Student: A methionine on a helix of our target, a DUF3263 domain-containing protein from Gulosibacter, offers a greasy patch in a site rich in charged residues. The binder is an antibody Fv, numbered sequentially along each chain.

Target: MSTQLDRRDPAPSHGLLGDEDARILEFEEENPRHTVHKEAKIRRQFGYSTARYYQILGTLVESPAALVAYPMLINRLRRIRDERRERRNRPTSDY

Starting design: VH: QVQLQESGPGLVKPSETLSLTCTVSGFSVSDGYWHWVRQAPGKGLEWLGVIQGDGVTSYNTPFTSRLTISVDTSKNQFSLKLSSVTAADTAVYYCARPKNRSLRHWGQGTLVTVSS VL: EIVLTQSPDFQSVTPKEKVTITCRASQSVGSNLHWYQQKPDQSPKLLIKHASTLHSGIPSRFSGSGSGTDFTLTINSLEAEDAATYYCQQGSSSILTFGQGTKLEIK

Here is the predicted structure of the unmutated complex.
Amino acid sequence: MSTQLDRRDPAPSHGLLGDEDARILEFEEENPRHTVHKEAKIRRQFGYSTARYYQILGTLVESPAALVAYPMLINRLRRIRDERRERRNRPTSDY
Amino acid sequence: QVQLQESGPGLVKPSETLSLTCTVSGFSVSDGYWHWVRQAPGKGLEWLGVIQGDGVTSYNTPFTSRLTISVDTSKNQFSLKLSSVTAADTAVYYCARPKNRSLRHWGQGTLVTVSS
Amino acid sequence: EIVLTQSPDFQSVTPKEKVTITCRASQSVGSNLHWYQQKPDQSPKLLIKHASTLHSGIPSRFSGSGSGTDFTLTINSLEAEDAATYYCQQGSSSILTFGQGTKLEIK
Repeated sequence: MSTQLDRRDPAPSHGLLGDEDARILEFEEENPRHTVHKEAKIRRQFGYSTARYYQILGTLVESPAALVAYPMLINRLRRIRDERRERRNRPTSDY
Repeated sequence: QVQLQESGPGLVKPSETLSLTCTVSGFSVSDGYWHWVRQAPGKGLEWLGVIQGDGVTSYNTPFTSRLTISVDTSKNQFSLKLSSVTAADTAVYYCARPKNRSLRHWGQGTLVTVSS
Repeated sequence: EIVLTQSPDFQSVTPKEKVTITCRASQSVGSNLHWYQQKPDQSPKLLIKHASTLHSGIPSRFSGSGSGTDFTLTINSLEAEDAATYYCQQGSSSILTFGQGTKLEIK
């Protein structure tokens, strides 16, 4: 973890997504498959590394506000995560 | 470029099922979200529902009992069926594809008249 | 369901004047509010996305503002080709909704 703060905070106390969180979820709706093209778009639109993007997305998958606003996306992402955990056959752990 | 085109019968009898198809070009139907919107003559826009390319749907509340949206990935199409139609279902029907929750791409629309 | 109420329903306007159309949401939609123009016998055309971002190819006389529940579409110096019906649409919930529309006519 870098000591430089990444000050992205979800807004769970308001029941609403922050604007950047909504943009990330909308981007994921538009770019469901991971490709080299998607990696380039992530850097261009958000300035994030691929690893950072997916770290943020993983946090949003667990967000109640994200589920309310993007239920089709969040439920799909949760199914994919659960299928990958079952295939890897590893112990349940926190992200 | 993404292009959408509606097709289907322009006339449907009351109590029958309205059936429309949207043909998608320039993008795989499997990878997107696909919407139906309608507009009765002289009236506003009414959102009907959405299908994700994996077949999961969400319907506007008044239509949950009558509306079926489906996808055919082999033809790169998605479809609408609205059962038990009445004159109130006479409208121009549009298929649409969103970008970032706005509806950026629209078909040209097709008028469906429900007439006895 | 999130209800969007536009004002006015109808407005007759002189060319070159400033036009303001409002959209009020029954609950907060954040910035997830979009504006469309529809001319007779045409599909709706996206004008403004996410409250204030002008869509590609749309003239700069169009602008949008607001967040939460209160939103405004502004046409600075109306042109004759802007006679149309305008709709707001929210994308904040899983069920999308449109405002009832605002019809602009040229005097």

Tutor: Bear in mind that every structure and binding outcome here is a computational estimate, and none has been measured.

Student: Do heavy-chain Lys99Thr and Arg101His reduce affinity for the target?

Tutor: Yes, predicted affinity falls sharply. In the starting CDR-H3 loop, Lys99 rests against target Glu30. Heavy-chain Arg101 forms a salt bridge with target Glu29, hydrogen-bonds to the Ala69 backbone and touches Glu26 and Tyr70. The variant cannot be placed reliably. A shorter, mostly neutral histidine probably cannot replace that arginine, but either change could be responsible.

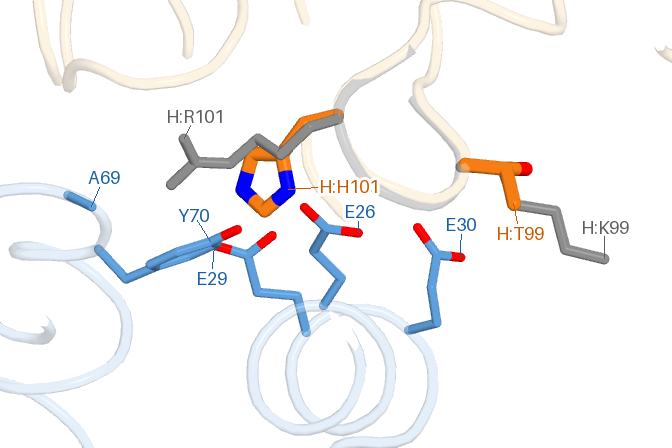
Heavy-chain Lys99Thr and Arg101His are laid onto the earlier pose, with old side chains gray, new ones orange, and target residues including Glu29 and Glu30 blue. Only one of the repeated predictions is pictured each time, with dashes for its possible hydrogen bonds; the discussion ignores those that don't recur across predictions.

Student: Is heavy-chain Asp54Gln with Asn100Gln an improvement over the incumbent, our best design so far?

Tutor: No, it's a predicted step backward, with no dependable pose. Heavy-chain Asp54, in CDR-H2, pairs with target Arg79, while heavy-chain Asn100 touches target Glu26 and makes a backbone hydrogen bond to Glu30. Losing the charge pair may contribute.

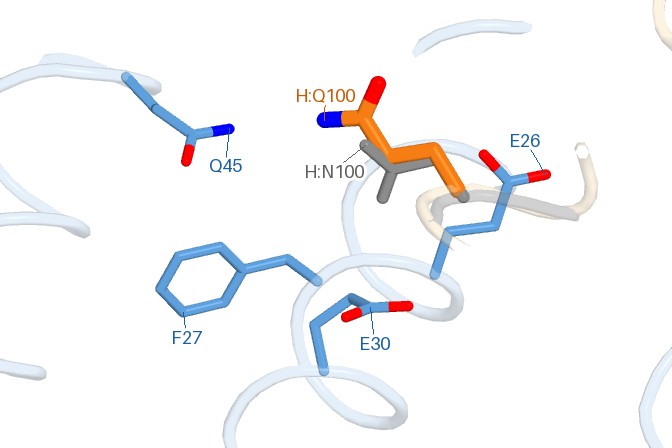
Heavy-chain Asn100Gln is laid onto the earlier pose near target Glu26 and Glu30.

Student: Does the heavy-chain Tyr33Arg variant hold on more tightly?

Tutor: Seemingly not; its modelled grip loosens. This CDR-H1 tyrosine lies against target Glu29 and Met72. Arginine's placement is uncertain, but it plausibly offers methionine a poorer surface than the ring does.

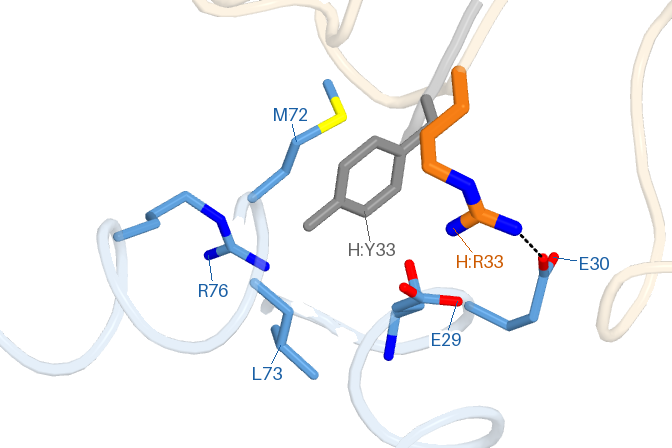
Heavy-chain Tyr33Arg appears with target Glu29, Met72 and Arg76.

Student: Does heavy-chain Asn100Tyr cost us anything?

Tutor: No, it gains a great deal of predicted binding and becomes the incumbent. Tyrosine keeps asparagine's contacts with target Glu26 and Glu30 and also reaches Phe27. The added aromatic packing likely explains the gain.

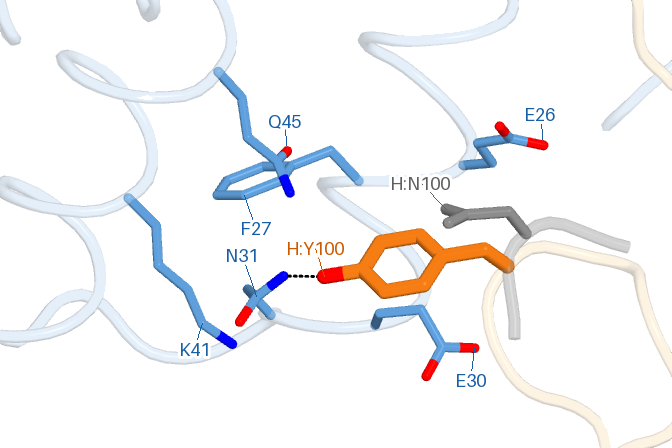
Heavy-chain Asn100Tyr appears with target Glu26, Phe27 and Glu30.

Student: Does heavy-chain Tyr100Leu with light-chain His50Lys show enhanced affinity?

Tutor: No, computed affinity is greatly diminished. Leucine loses target Phe27. In CDR-L2, lysine trades histidine's packing against target Arg23 and Glu26, and its hydrogen bond, for a Glu26 salt bridge. The binder shifts: heavy-chain Gln52 gains a bond to target Met72's backbone, but heavy-chain Val56 and light-chain Asn32 and Ser94 lose their contacts. Neither change can be blamed alone.

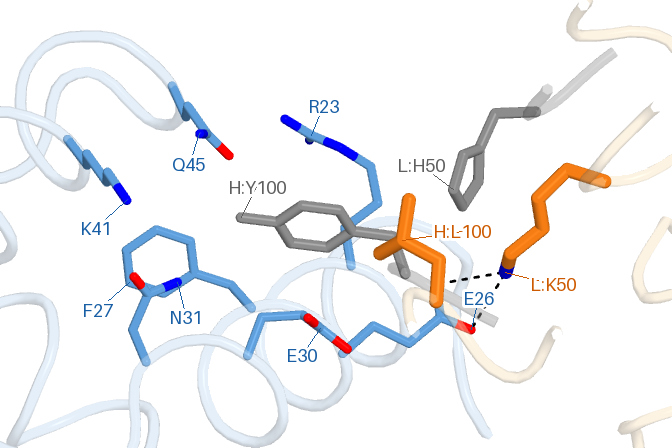
Heavy-chain Tyr100Leu and light-chain His50Lys appear with target Arg23, Glu26 and Phe27.

Student: Does light-chain Asn32Val reduce affinity?

Tutor: Yes, the predicted drop is large. This CDR-L1 asparagine hydrogen-bonds to target Glu26. The variant has no trustworthy pose, though a branched, nonpolar valine may sit poorly beside that carboxylate.

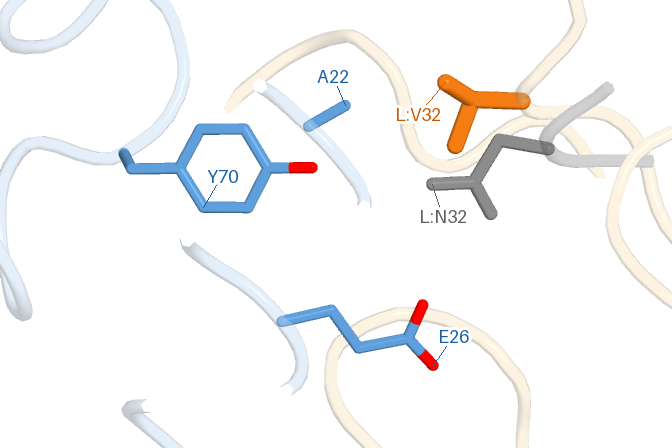
Light-chain Asn32Val appears with target Ala22, Glu26 and Tyr70.

Student: Is heavy-chain Tyr100Gly an improvement over the incumbent?

Tutor: No, it's a long step backward in the predictions. The backbone bond to target Glu30 survives, but packing against Glu26, Phe27 and Glu30 vanishes with the ring. The backbone alone appears insufficient.

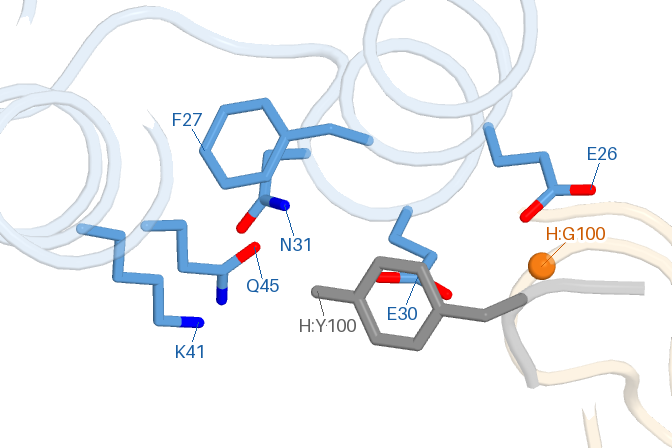
Heavy-chain Tyr100Gly is shown beside target Glu26, Phe27 and Glu30.

Student: Does the heavy-chain Tyr100Ser variant hold on more tightly?

Tutor: Seemingly not; its predicted grip loosens greatly. Serine touches target Glu26 but loses Phe27 and Glu30, backbone bond included. A hydroxyl without the ring's reach seems a poor substitute.

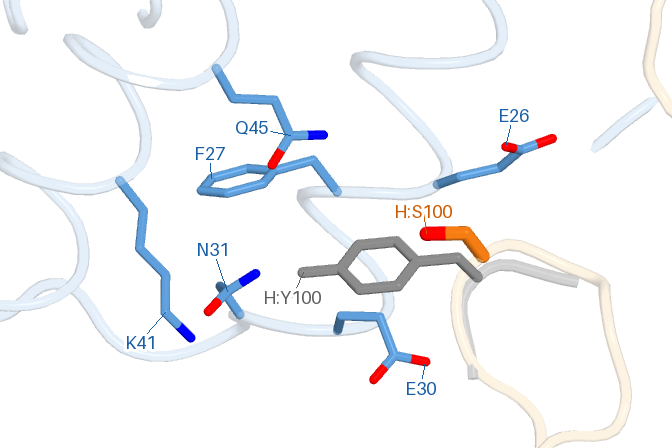
Heavy-chain Tyr100Ser appears with target Glu26, Phe27 and Glu30.

Student: Does heavy-chain Lys99Pro cost us anything?

Tutor: Yes, much of the predicted binding is lost. Lysine only grazes target Glu30 in the incumbent, and the variant's pose is unresolved, so contacts don't explain it. Proline may distort the loop carrying heavy-chain Tyr100 and Arg101.

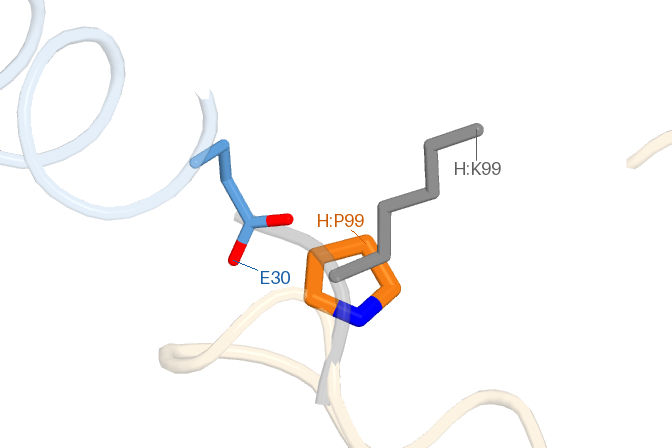
Heavy-chain Lys99Pro is laid onto the earlier pose near target Glu30.

Student: Does heavy-chain Ser58Asn show enhanced affinity?

Tutor: Yes, computed affinity is enhanced, and this becomes the incumbent. In CDR-H2, serine hardly reaches target Met72, whereas the longer asparagine settles against it. That may outweigh a salt bridge lost between heavy-chain Asp31 and target Arg33.

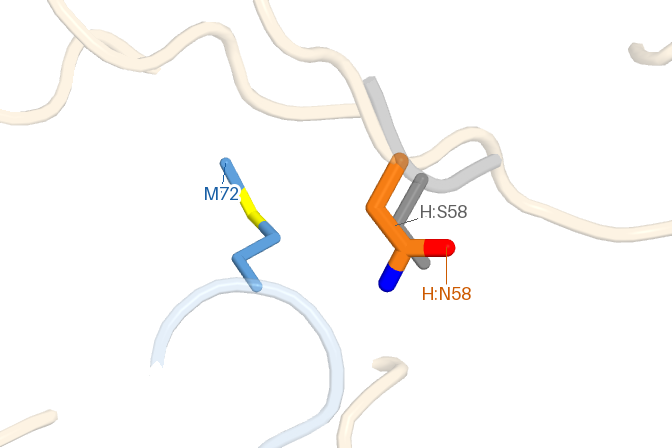
Heavy-chain Ser58Asn is shown beside target Met72.

Student: Does heavy-chain Val56Glu reduce affinity?

Tutor: No, predicted affinity is about the same, so the incumbent stays. Glutamate keeps this CDR-H2 valine's contact with target Met72 and adds a salt bridge to Arg79. The cost of stripping water from the charges may cancel their attraction.

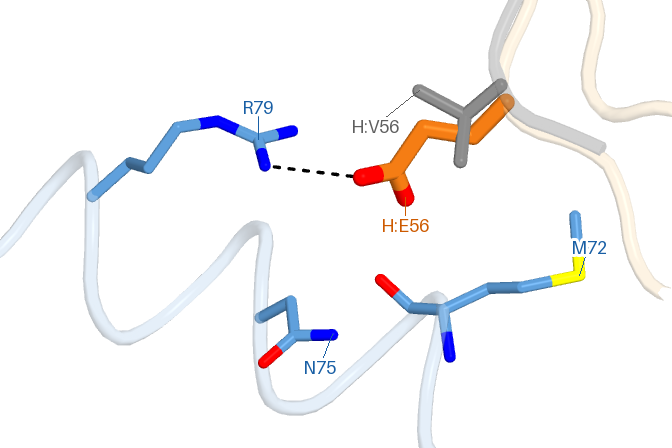
Heavy-chain Val56Glu appears with target Met72 and Arg79.

Student: Is heavy-chain Asn58Phe with Tyr100Phe an improvement?

Tutor: No, it's a predicted step backward. Heavy-chain Phe58 keeps target Met72 and adds Pro71. Heavy-chain Phe100 keeps target Glu26 and Glu30, but loses Phe27 and the hydrogen bond that the incumbent's tyrosine makes to Asn31. The hydroxyl may help seat the ring, though the pairing leaves that open.

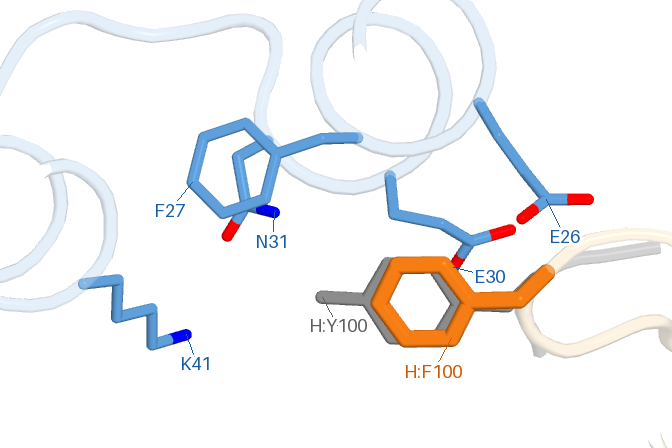
Heavy-chain Tyr100Phe appears with target Phe27, Glu30 and Asn31.

Student: Does heavy-chain Tyr100Gly with light-chain Ile95Ser hold on more tightly?

Tutor: Seemingly not; its modelled grip is far looser. Glycine retains only the backbone bond to target Glu30, and light-chain His50 stops packing against target Glu26. Light-chain position 95, in CDR-L3, has no consistent target contact either way. Given glycine's earlier result, the missing ring could suffice.

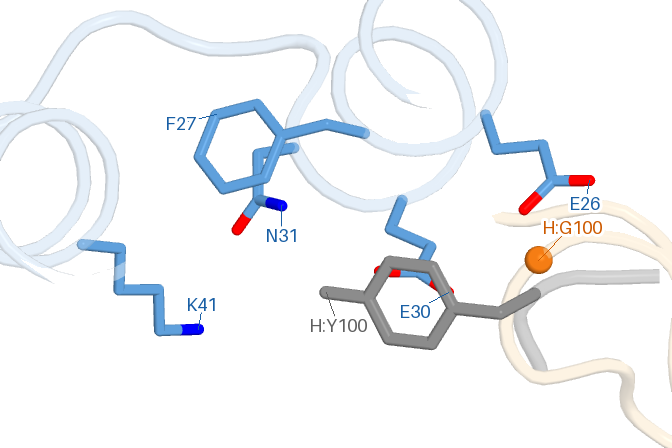
Heavy-chain Tyr100Gly appears with target Glu26, Phe27 and Asn31.

Student: Do heavy-chain Lys99Arg and Tyr100Gly together cost us anything?

Tutor: Yes, predicted binding suffers heavily. Arginine, like lysine, merely brushes target Glu30, while glycine gives up the ring's packing and the bond to target Asn31. Keeping a positive charge next door apparently cannot compensate.

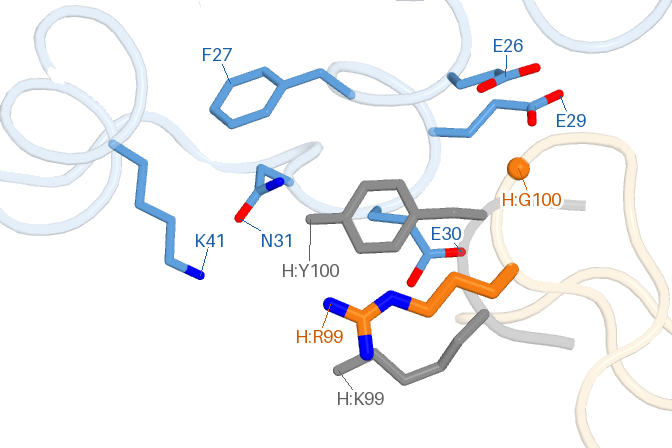
Heavy-chain Lys99Arg and Tyr100Gly appear with target Phe27, Glu30 and Asn31.

Student: Does heavy-chain Lys99Leu show enhanced affinity?

Tutor: No, expected affinity is much diminished, and no reliable pose emerges. Lysine's faint contact with target Glu30 doesn't explain that. Since leucine and proline both fare badly, positive charge near this acidic helix, or support for the loop's shape, may matter.

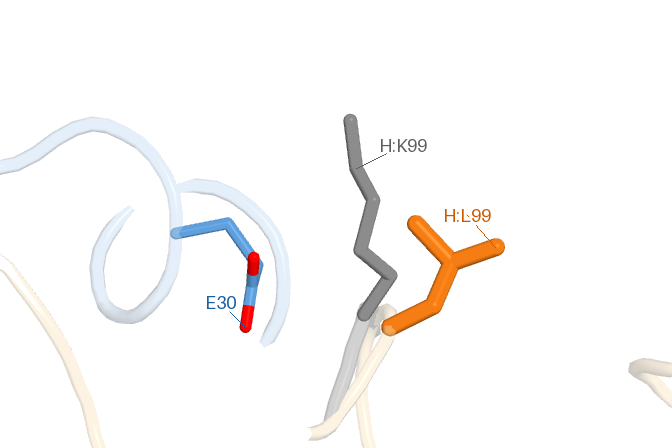
Heavy-chain Lys99Leu is laid onto the earlier pose near target Glu30.

Student: Does light-chain Ser94Leu reduce affinity?

Tutor: Yes, modelled affinity drops steeply. This CDR-L3 serine sits against target Pro71, whereas leucine only skims Pro71 and Met72. The binder shifts, perhaps pushed by the extra bulk. Heavy-chain Asp31 gains target Pro32 and a salt bridge to Arg33, but heavy-chain Tyr100 loses target Phe27 and Asn31, and light-chain Asn32 loses its bond to target Glu26.

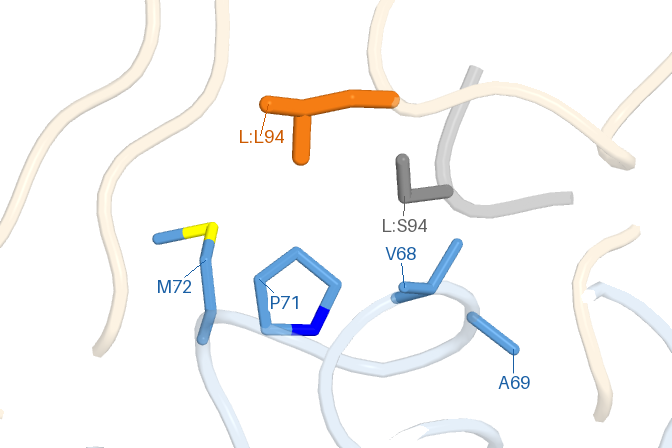
Light-chain Ser94Leu appears with target Pro71 and Met72.

Student: Is heavy-chain Tyr33His with Arg101Asn an improvement?

Tutor: No, it's a major predicted setback. The incumbent's tyrosine covers target Glu29 and Met72 and hydrogen-bonds to Arg76, while its arginine engages target Glu26, Glu29, Ala69 and Tyr70. Shorter replacements probably cannot span those contacts, but the pose is uncertain and the two effects are inseparable.

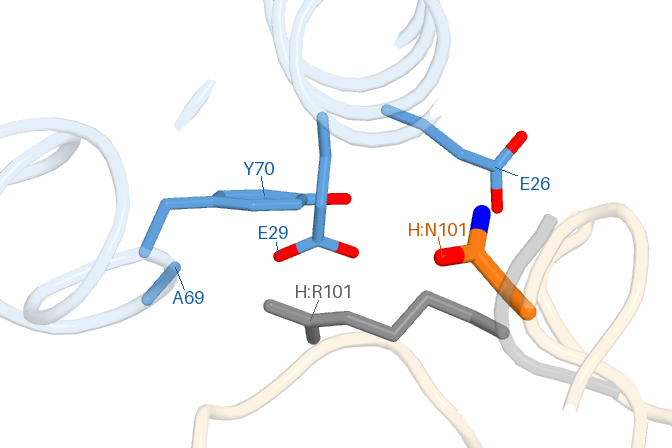
Heavy-chain Arg101Asn is laid onto the earlier pose near target Glu29, Ala69 and Tyr70.

Student: Does light-chain Asn32Ser with Ser94Ala hold on more tightly?

Tutor: Seemingly yes; predicted binding improves, and both changes are kept. Light-chain Ser32 gives up the hydrogen bond to target Glu26 and only brushes it and Arg23, while light-chain Ala94 stays against target Pro71. These contacts don't readily explain the gain. Alanine may suit proline's nonpolar ring, but neither change is tested alone.

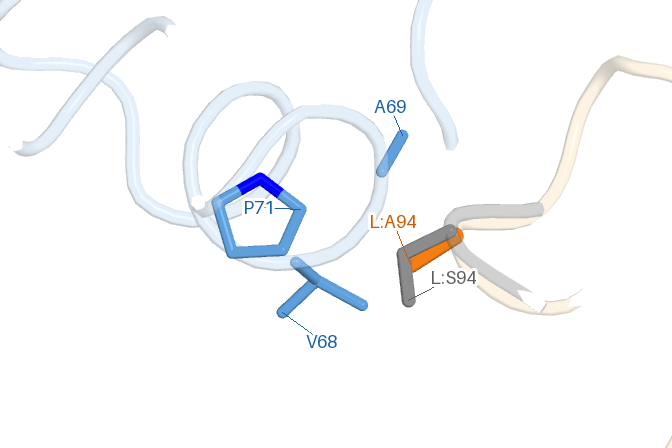
Light-chain Ser94Ala appears with target Val68, Ala69 and Pro71.

Student: Which design is best overall?

Tutor: That one, carrying heavy-chain Ser58Asn and Asn100Tyr with light-chain Asn32Ser and Ser94Ala. Its interface is confidently modelled, and its predicted binding is far better than the starting design's.

Final design: VH: QVQLQESGPGLVKPSETLSLTCTVSGFSVSDGYWHWVRQAPGKGLEWLGVIQGDGVTNYNTPFTSRLTISVDTSKNQFSLKLSSVTAADTAVYYCARPKYRSLRHWGQGTLVTVSS VL: EIVLTQSPDFQSVTPKEKVTITCRASQSVGSSLHWYQQKPDQSPKLLIKHASTLHSGIPSRFSGSGSGTDFTLTINSLEAEDAATYYCQQGSSAILTFGQGTKLEIK

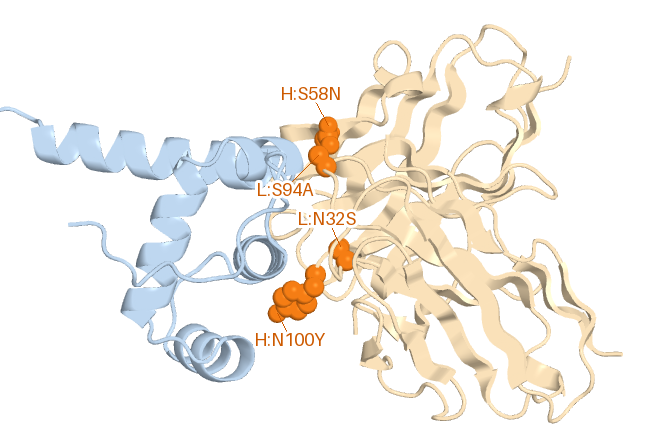
The final complex shows the target in pale blue and the binder in pale orange, with side chains that differ from the start as orange spheres.

Student: So what does this target want from a binder?

Tutor: Along the target's acidic helix, the predictions favor heavy-chain Tyr100 reaching target Phe27 and Asn31, heavy-chain Arg101 pairing with target Glu29, and heavy-chain Lys99 retained despite its scant contact. Around target Met72 they favor aromatic and nonpolar cover from heavy-chain Tyr33, Val50 and Val56, with heavy-chain Asp54 meeting target Arg79. Asparagine outranks serine at heavy-chain 58, although its Met72 contact is not evident in the final model.

On the light chain, polar Ser31 bonds to target Asp19 and Arg23, and light-chain His50 bonds to target Glu26. The favored design pairs a small polar residue at light-chain 32 with a small one at 94, against target Pro71.

The predictions argue against shrinking heavy-chain Tyr100, putting leucine or proline at heavy-chain 99 or arginine at heavy-chain 33, and placing valine at light-chain 32 or leucine at light-chain 94. An extra salt bridge is no assurance of better predicted binding.